# Shaping a minibinder against PemK

The target was the growth inhibitor PemK, the toxin of a bacterial toxin–antitoxin system.

Target sequence: MVALPEPKPGLVLRYDYLWTHEAAAGQEQGKDRPTCLAAATDPQARPRFVVLLPITHTPPSGDTVGIEIPAKVKQAIGLDDEPSWVIVSEHNIDEWPNGGLSPVPGKRGEFSYGFIPPGLFATIRARFLELARAKKSGSVRR

The starting design was a minibinder of 65 residues: MSLVERAREGDIEITEEELEELRKKGVFISFPEAEALFLPDSKAYFIFPEENGNYLLVAQKLIER

Co-folded model of the target and the binder:
Amino acid sequence: MVALPEPKPGLVLRYDYLWTHEAAAGQEQGKDRPTCLAAATDPQARPRFVVLLPITHTPPSGDTVGIEIPAKVKQAIGLDDEPSWVIVSEHNIDEWPNGGLSPVPGKRGEFSYGFIPPGLFATIRARFLELARAKKSGSVRR
Amino acid sequence: MSLVERAREGDIEITEEELEELRKKGVFISFPEAEALFLPDSKAYFIFPEENGNYLLVAQKLIER
């Protein structure tokens, strides 16, 4: 059995992310994609929960808000070289561990891409919380 | 009406004492700038400190799947 990483803010991992509009339409299954862990409960908490933000190649538009991931960051953690955004206007909430996690392609049993750098992650978190405060974020509980 | 029921009708300001009572009821996820609260009945809230020492309780629209 491959050990899962400790769920720490800024961690990038593959997760069966379910978009808010898909959930509203009654879907229960998402699609495997890179995600950024925005937060996790205290290590002693049982059960543990995580907040996961989707990473997408689709440029944000309308009410969707995203933070572009610089090319050097993507190279450092092994994401592809297509333009990418962390979406901060919606999230999934799930237990940790959960059945939606998948190993990183091309890495034997490894679940972690690595971490978003602290400065970029602080920007992501600030926008995420700003939208949550303004009631402009969508939550899906898995 | 309870605090959390009132918060679903519009944001409310709560005291530290009221926040401590809520912490007994659910799961909290802490950020440096805020907290998220999850209750057993699949309700979610964010909690933001205010400059006056109280907290803003903000209900989230939650879809359960």

The site on PemK included a helix bearing R125, F128, L129, A132 and R133, and a strand surface with A38 to A40, F49, V51 and I93. It extended along the C-terminal stretch from K135 to R142 and onto a helix and loops between L18 and E28.

All structures and binding effects described here came from computation, not from experiment. Each variant made one swap in the binder and was compared with the current lead, initially the starting design.

## 1. K61→R

With K61→R, computed binding stayed about the same, and the swap was not kept. Both residues formed a backbone-to-backbone hydrogen bond from this binder loop to target S139. Such a bond does not use the side chain, which probably explained the indifference.

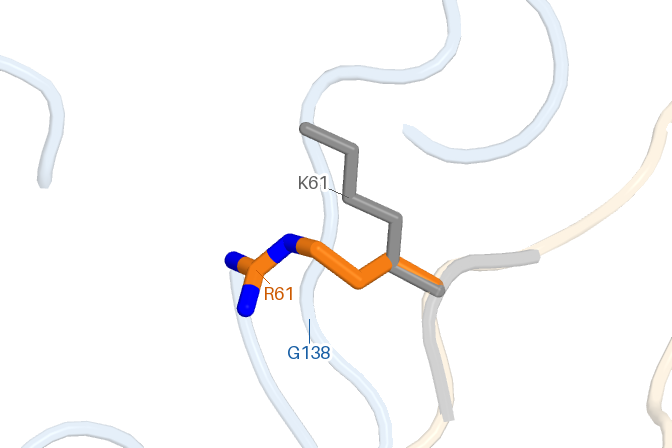
K61→R near target G138, with the old side chain in gray, the new one in orange and the target in blue. Each close-up shows one of several predicted models, with close polar atoms joined by dashes; the text follows the consensus of the predictions, so the two can differ.

## 2. E33→V

E33→V was predicted to destabilize the complex. The loop glutamate had formed a salt bridge with target R125 and rested against L129. Valine, short and uncharged, lost the bridge and only grazed L129. New contacts elsewhere, from binder F46 to target H91 and binder V58 to target R133, apparently did not compensate.

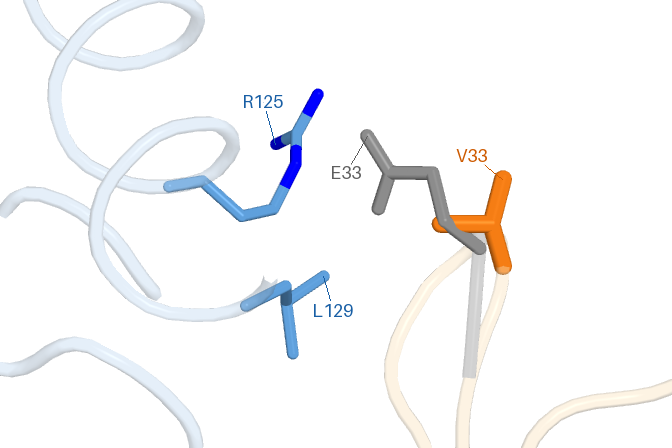
E33→V with target R125 and L129.

## 3. D11→P

By the score, D11→P was inferior. The loop aspartate had paired with target K135, whereas proline made no lasting contact. Other contacts shifted too: binder R8 gained a backbone hydrogen bond to K135, while binder Q60 and I63 lost hydrogen bonds to target S137 and R141, respectively. Either the missing charge or proline's constrained backbone could have been responsible.

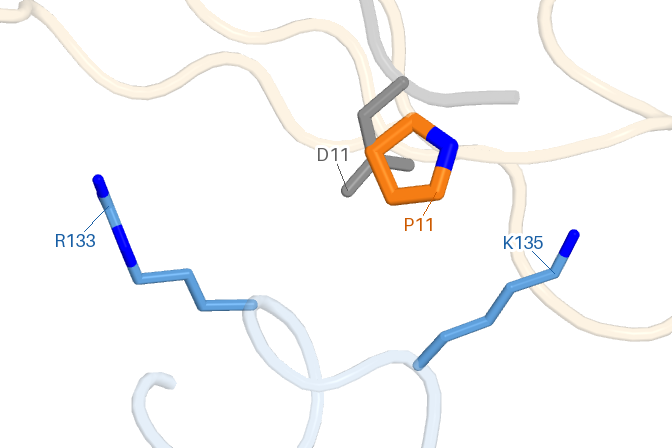
D11→P beside target R133 and K135.

## 4. E64→I

Computed binding went up with E64→I, and this variant became the current lead. Glutamate, in the binder's terminal loop, had hardly reached target R141 despite their opposite charges. Isoleucine settled against that residue. Arginine has a hydrocarbon stem as well as a charged tip, which may explain why a nonpolar neighbour suited it.

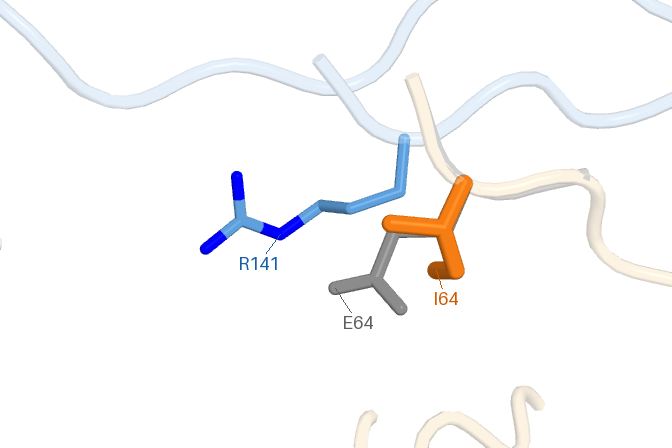
E64→I next to target R141.

## 5. E33→D

E33→D made the design far less likely to bind, by the model. Aspartate kept the negative charge but was one methylene shorter; it lost the salt bridge and packing with target R125 and scarcely met L129. Together with the valine variant, this suggested that the position needed enough reach to deliver its charge.

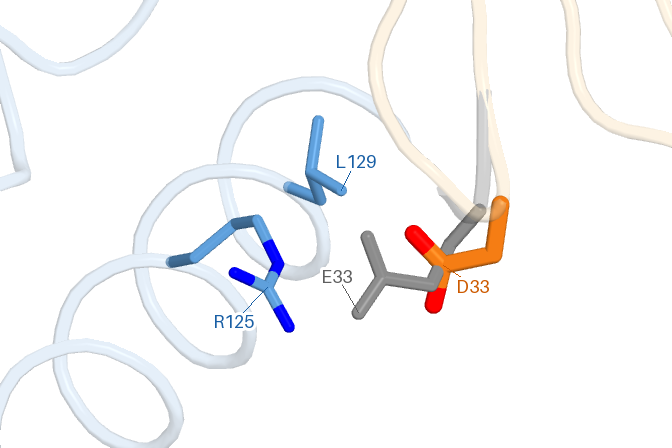
E33→D alongside target R125 and L129.

## 6. D11→F

The swap D11→F was expected to hurt badly. Phenylalanine lay against target K135 but could not replace the salt bridge, and binder F31 lost its contact with target R125. Both replacements for D11 removed the charge and fared worse, pointing to the ion pair as the useful feature.

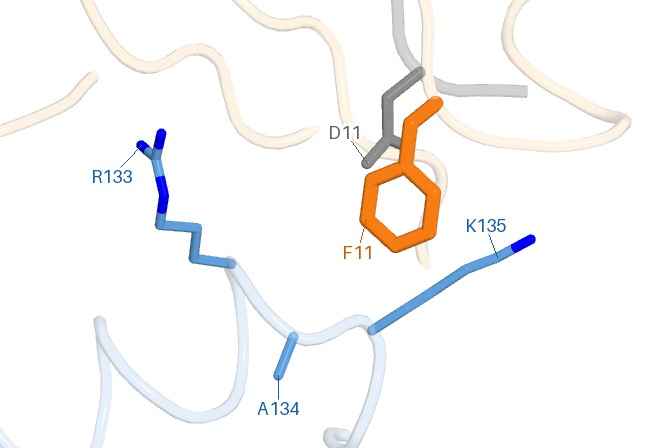
D11→F with target R133, A134 and K135.

## 7. Q60→T

Computed binding went down with Q60→T. The loop glutamine had hydrogen-bonded to target S137 and the backbone of A132. Threonine, also polar but probably too short, only brushed target S137 and S139. Farther away, some packing against target A40 and R125 disappeared.

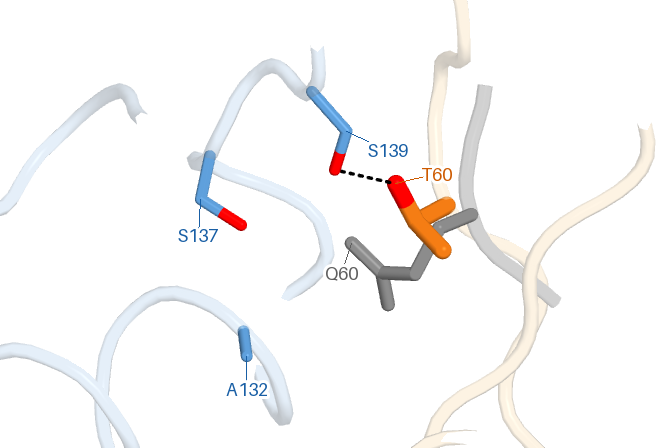
Q60→T among target A132, S137 and S139.

## 8. E50→P

E50→P was predicted to destabilize the complex strongly. In the current lead, this glutamate on the fourth strand made only marginal contact with target R133, and proline made none that persisted. So small a loss did not explain the outcome. Proline lacks an amide hydrogen and may have disturbed the binder's own sheet.

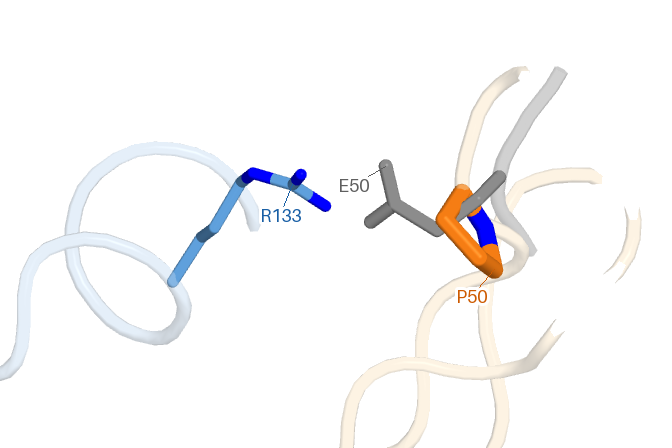
E50→P near target R133.

## 9. F38→L

F38→L was far superior by the score and joined I64 in the current lead. On the third strand, phenylalanine had contacted target I93; leucine contacted both I93 and F49. Binder I29 also gained target V51, and binder F31 gained target A38. The smaller, branched side chain seemingly let the hydrophobic surfaces fit together more closely.

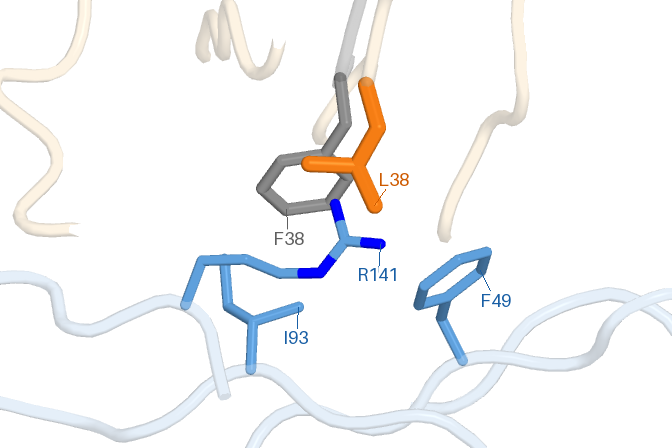
F38→L with target F49, I93 and R141.

## 10. A59→S

By the model, A59→S left the design less likely to bind. Alanine on the fifth strand had only skimmed target K135, while serine hydrogen-bonded to it through both backbone and side chain. These gains did not account for the decline, although a new hydrogen bond need not repay the cost of stripping water from polar groups.

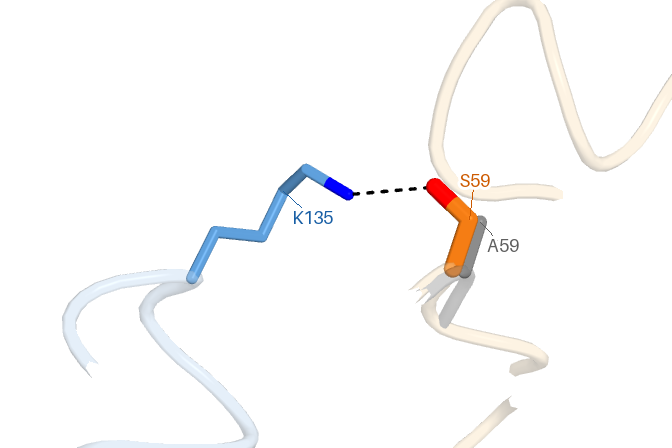
A59→S beside target K135.

## 11. F48→Y

The F48→Y variant was inferior by the score. Phenylalanine on the fourth strand had covered L129, A132 and R133 of the target helix. Tyrosine added hydrogen bonds to the backbone of L129 and R133 but lost A132. Amid other gains and losses, binder I29 left target F49 and binder I64 left target R141. Accommodating the hydroxyl may have disturbed the nonpolar fit.

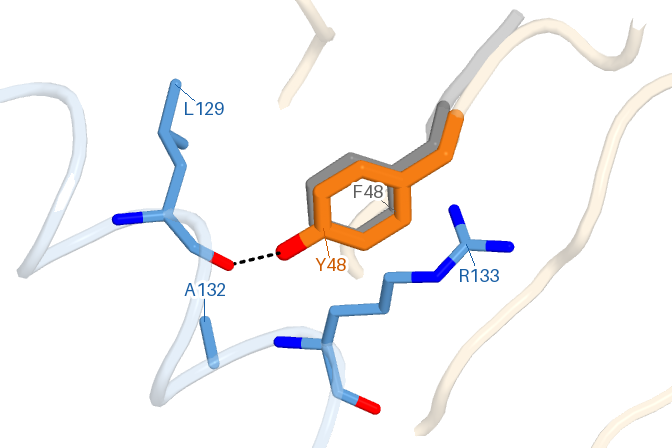
F48→Y with target L129, A132 and R133.

## 12. L56→D

Computed binding went down sharply with L56→D. Leucine on the fifth strand had made little contact with target R133, and aspartate formed a salt bridge to it, while binder I64 lost target R141. The contacts alone did not explain so large a drop. Aspartate is poorly suited to strands, and the leucine may have supported the binder's fold.

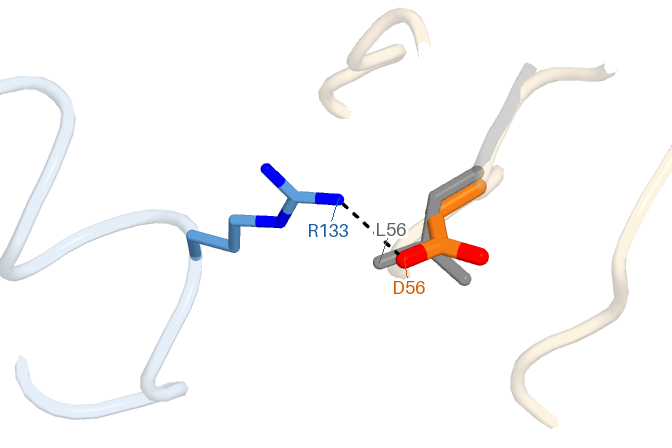
L56→D next to target R133.

## 13. R65→H

R65→H was expected to hurt severely. The binder's last residue had lain against target L18, A23 and E28 and hydrogen-bonded to the backbone of A23 and Q27. Histidine kept the backbone bond to target R141 and engaged E28 and R142, but gave up L18, A23 and Q27. Arginine's length and multiple donors probably let it span this region.

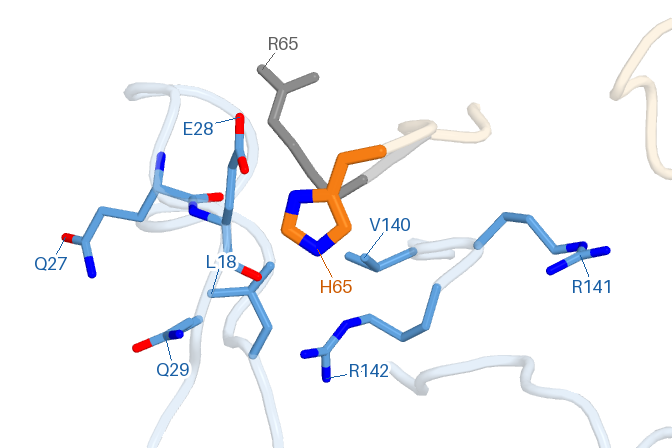
R65→H amid target L18, Q27, E28, R141 and R142.

## 14. G10→D

G10→D was about level with the current lead by the score and was not adopted. Glycine and aspartate alike made only glancing contact from this loop to target K135. Placing an acid near a lysine did not by itself produce a salt bridge.

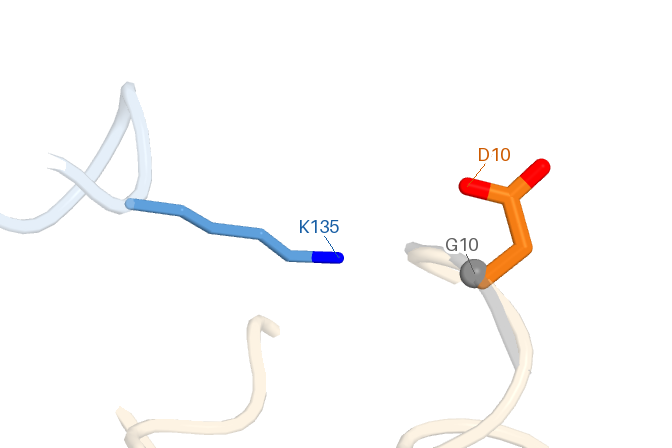
G10→D near target K135.

## 15. A36→L

A36→L was predicted to stabilize the complex and was carried forward with L38 and I64. Alanine on the third strand had made no consistent target contact, whereas leucine reached target I93, likely extending the hydrophobic patch formed by binder L38. Binder Q60 also gained a hydrogen bond to the backbone of target S137.

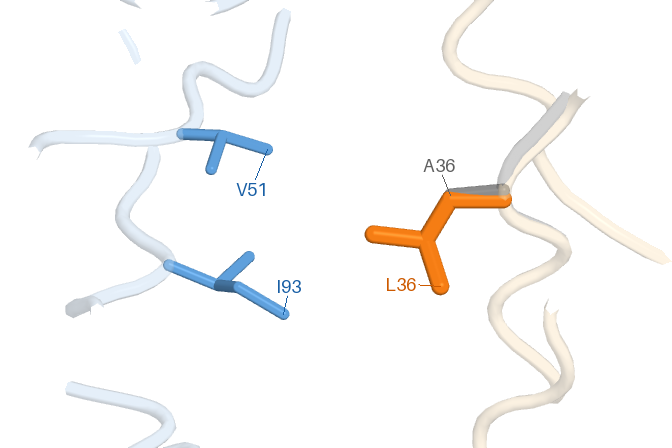
A36→L with target V51 and I93.

## 16. F31→E

With F31→E, the design was much less likely to bind, by the model. The ring on the second strand had contacted target A38, A39, R125, F128 and L129, linking strand and helix. Glutamate instead sat against target D42, a like charge, and binder P32 and E33 lost their packing on the helix. Lost hydrophobic burial and charge repulsion probably both contributed.

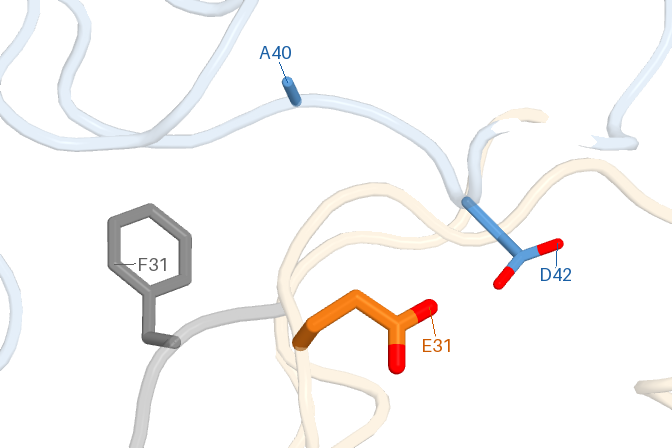
F31→E near target A40 and D42, with the old binder overlaid on the new pose.

## 17. L38→E

L38→E proved far inferior by the score. Leucine's contacts with target F49 and I93 gave way to packing and a salt bridge with target R141, and binder Q60 rearranged its contacts. Across phenylalanine, leucine and glutamate, the outcomes seemed to follow how well this position covered the hydrophobic patch.

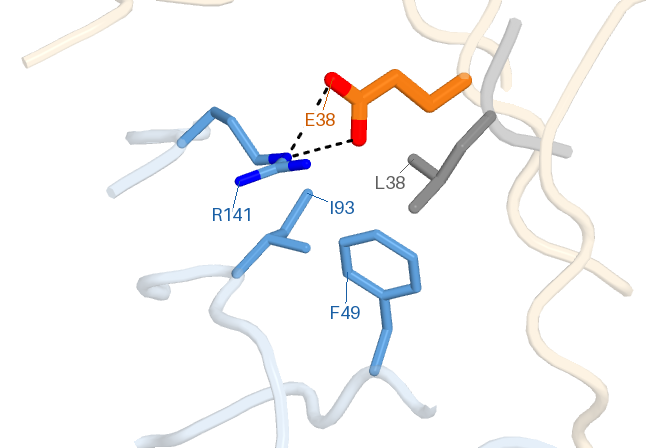
L38→E among target F49, I93 and R141.

## 18. F48→N

F48→N was predicted to destabilize the complex greatly. Phenylalanine had rested on target L129, A132 and R133, but the asparagine variant could not be placed reliably, so its contacts were unknown. Together with the tyrosine result, this suggested a preference for a large, wholly nonpolar side chain.

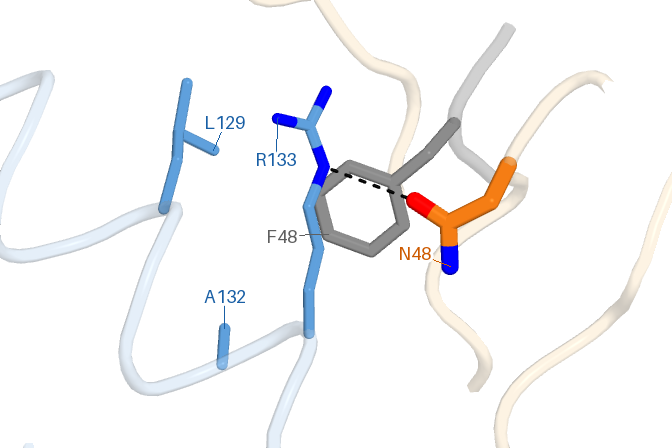
F48→N with target L129, A132 and R133.

## 19. L62→Q

Computed binding was essentially unchanged by L62→Q, so leucine stayed. In the terminal loop it had touched target S139 and R141. Glutamine lost R141 but stayed against S139 and added a hydrogen bond to it, perhaps an even trade.

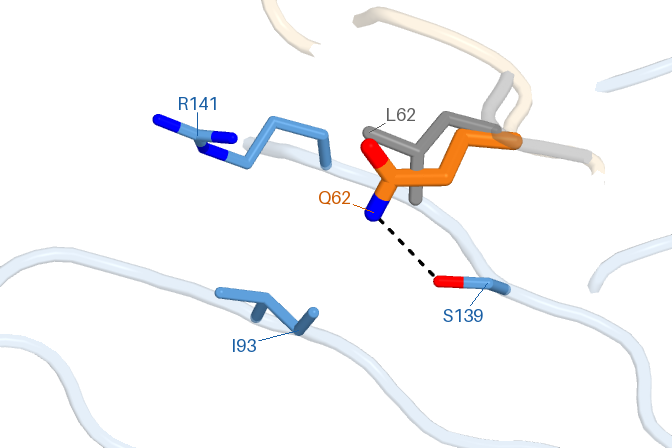
L62→Q beside target I93, S139 and R141.

## The resulting design

The best design carried E64→I, F38→L and A36→L. It was far superior to the start by the score, and its interface was predicted with confidence.

Final sequence: MSLVERAREGDIEITEEELEELRKKGVFISFPEAELLLLPDSKAYFIFPEENGNYLLVAQKLIIR

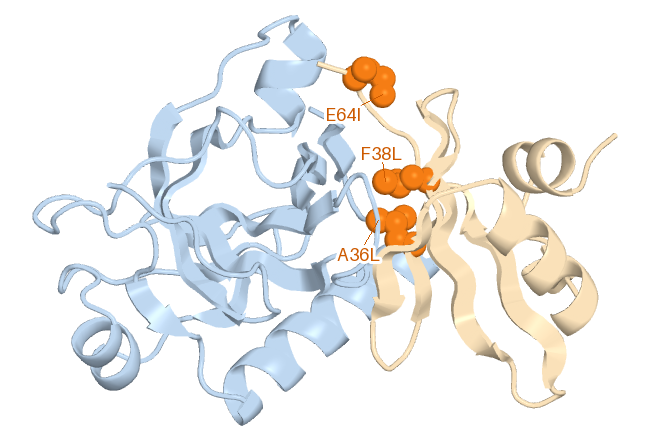
The final complex, with the target in pale blue, the binder in pale orange and the side chains that differ from the start as orange spheres.

## What PemK wanted from a binder

The predictions favored a well-fitted hydrophobic centre. Leucines at binder positions 36 and 38 covered target I93, with L38 also reaching F49. Binder F31 linked the target's strand and helix, and binder F48 lay along that helix. Binder V27, I29 and F46 added packing, and I63 paired with the target's backbone, although these four were never varied.

Around that centre, the model preferred polar side chains of suitable reach: binder D11 for target K135, binder E33 for target R125, binder Q60 for target S137, and binder R65 for the backbone of target A23 and Q27. At position 64, isoleucine suited target R141 better than glutamate did. Binder positions 10, 61 and 62 each tolerated the one swap tried.

The predictions argued against shortening binder residues 33, 60 or 65, removing the charge at 11, adding polarity at 31, 38 or 48, and placing proline in the strand at 50. They also disfavored aspartate at 56 and serine at 59, where computed binding went down despite a new salt bridge or new hydrogen bonds.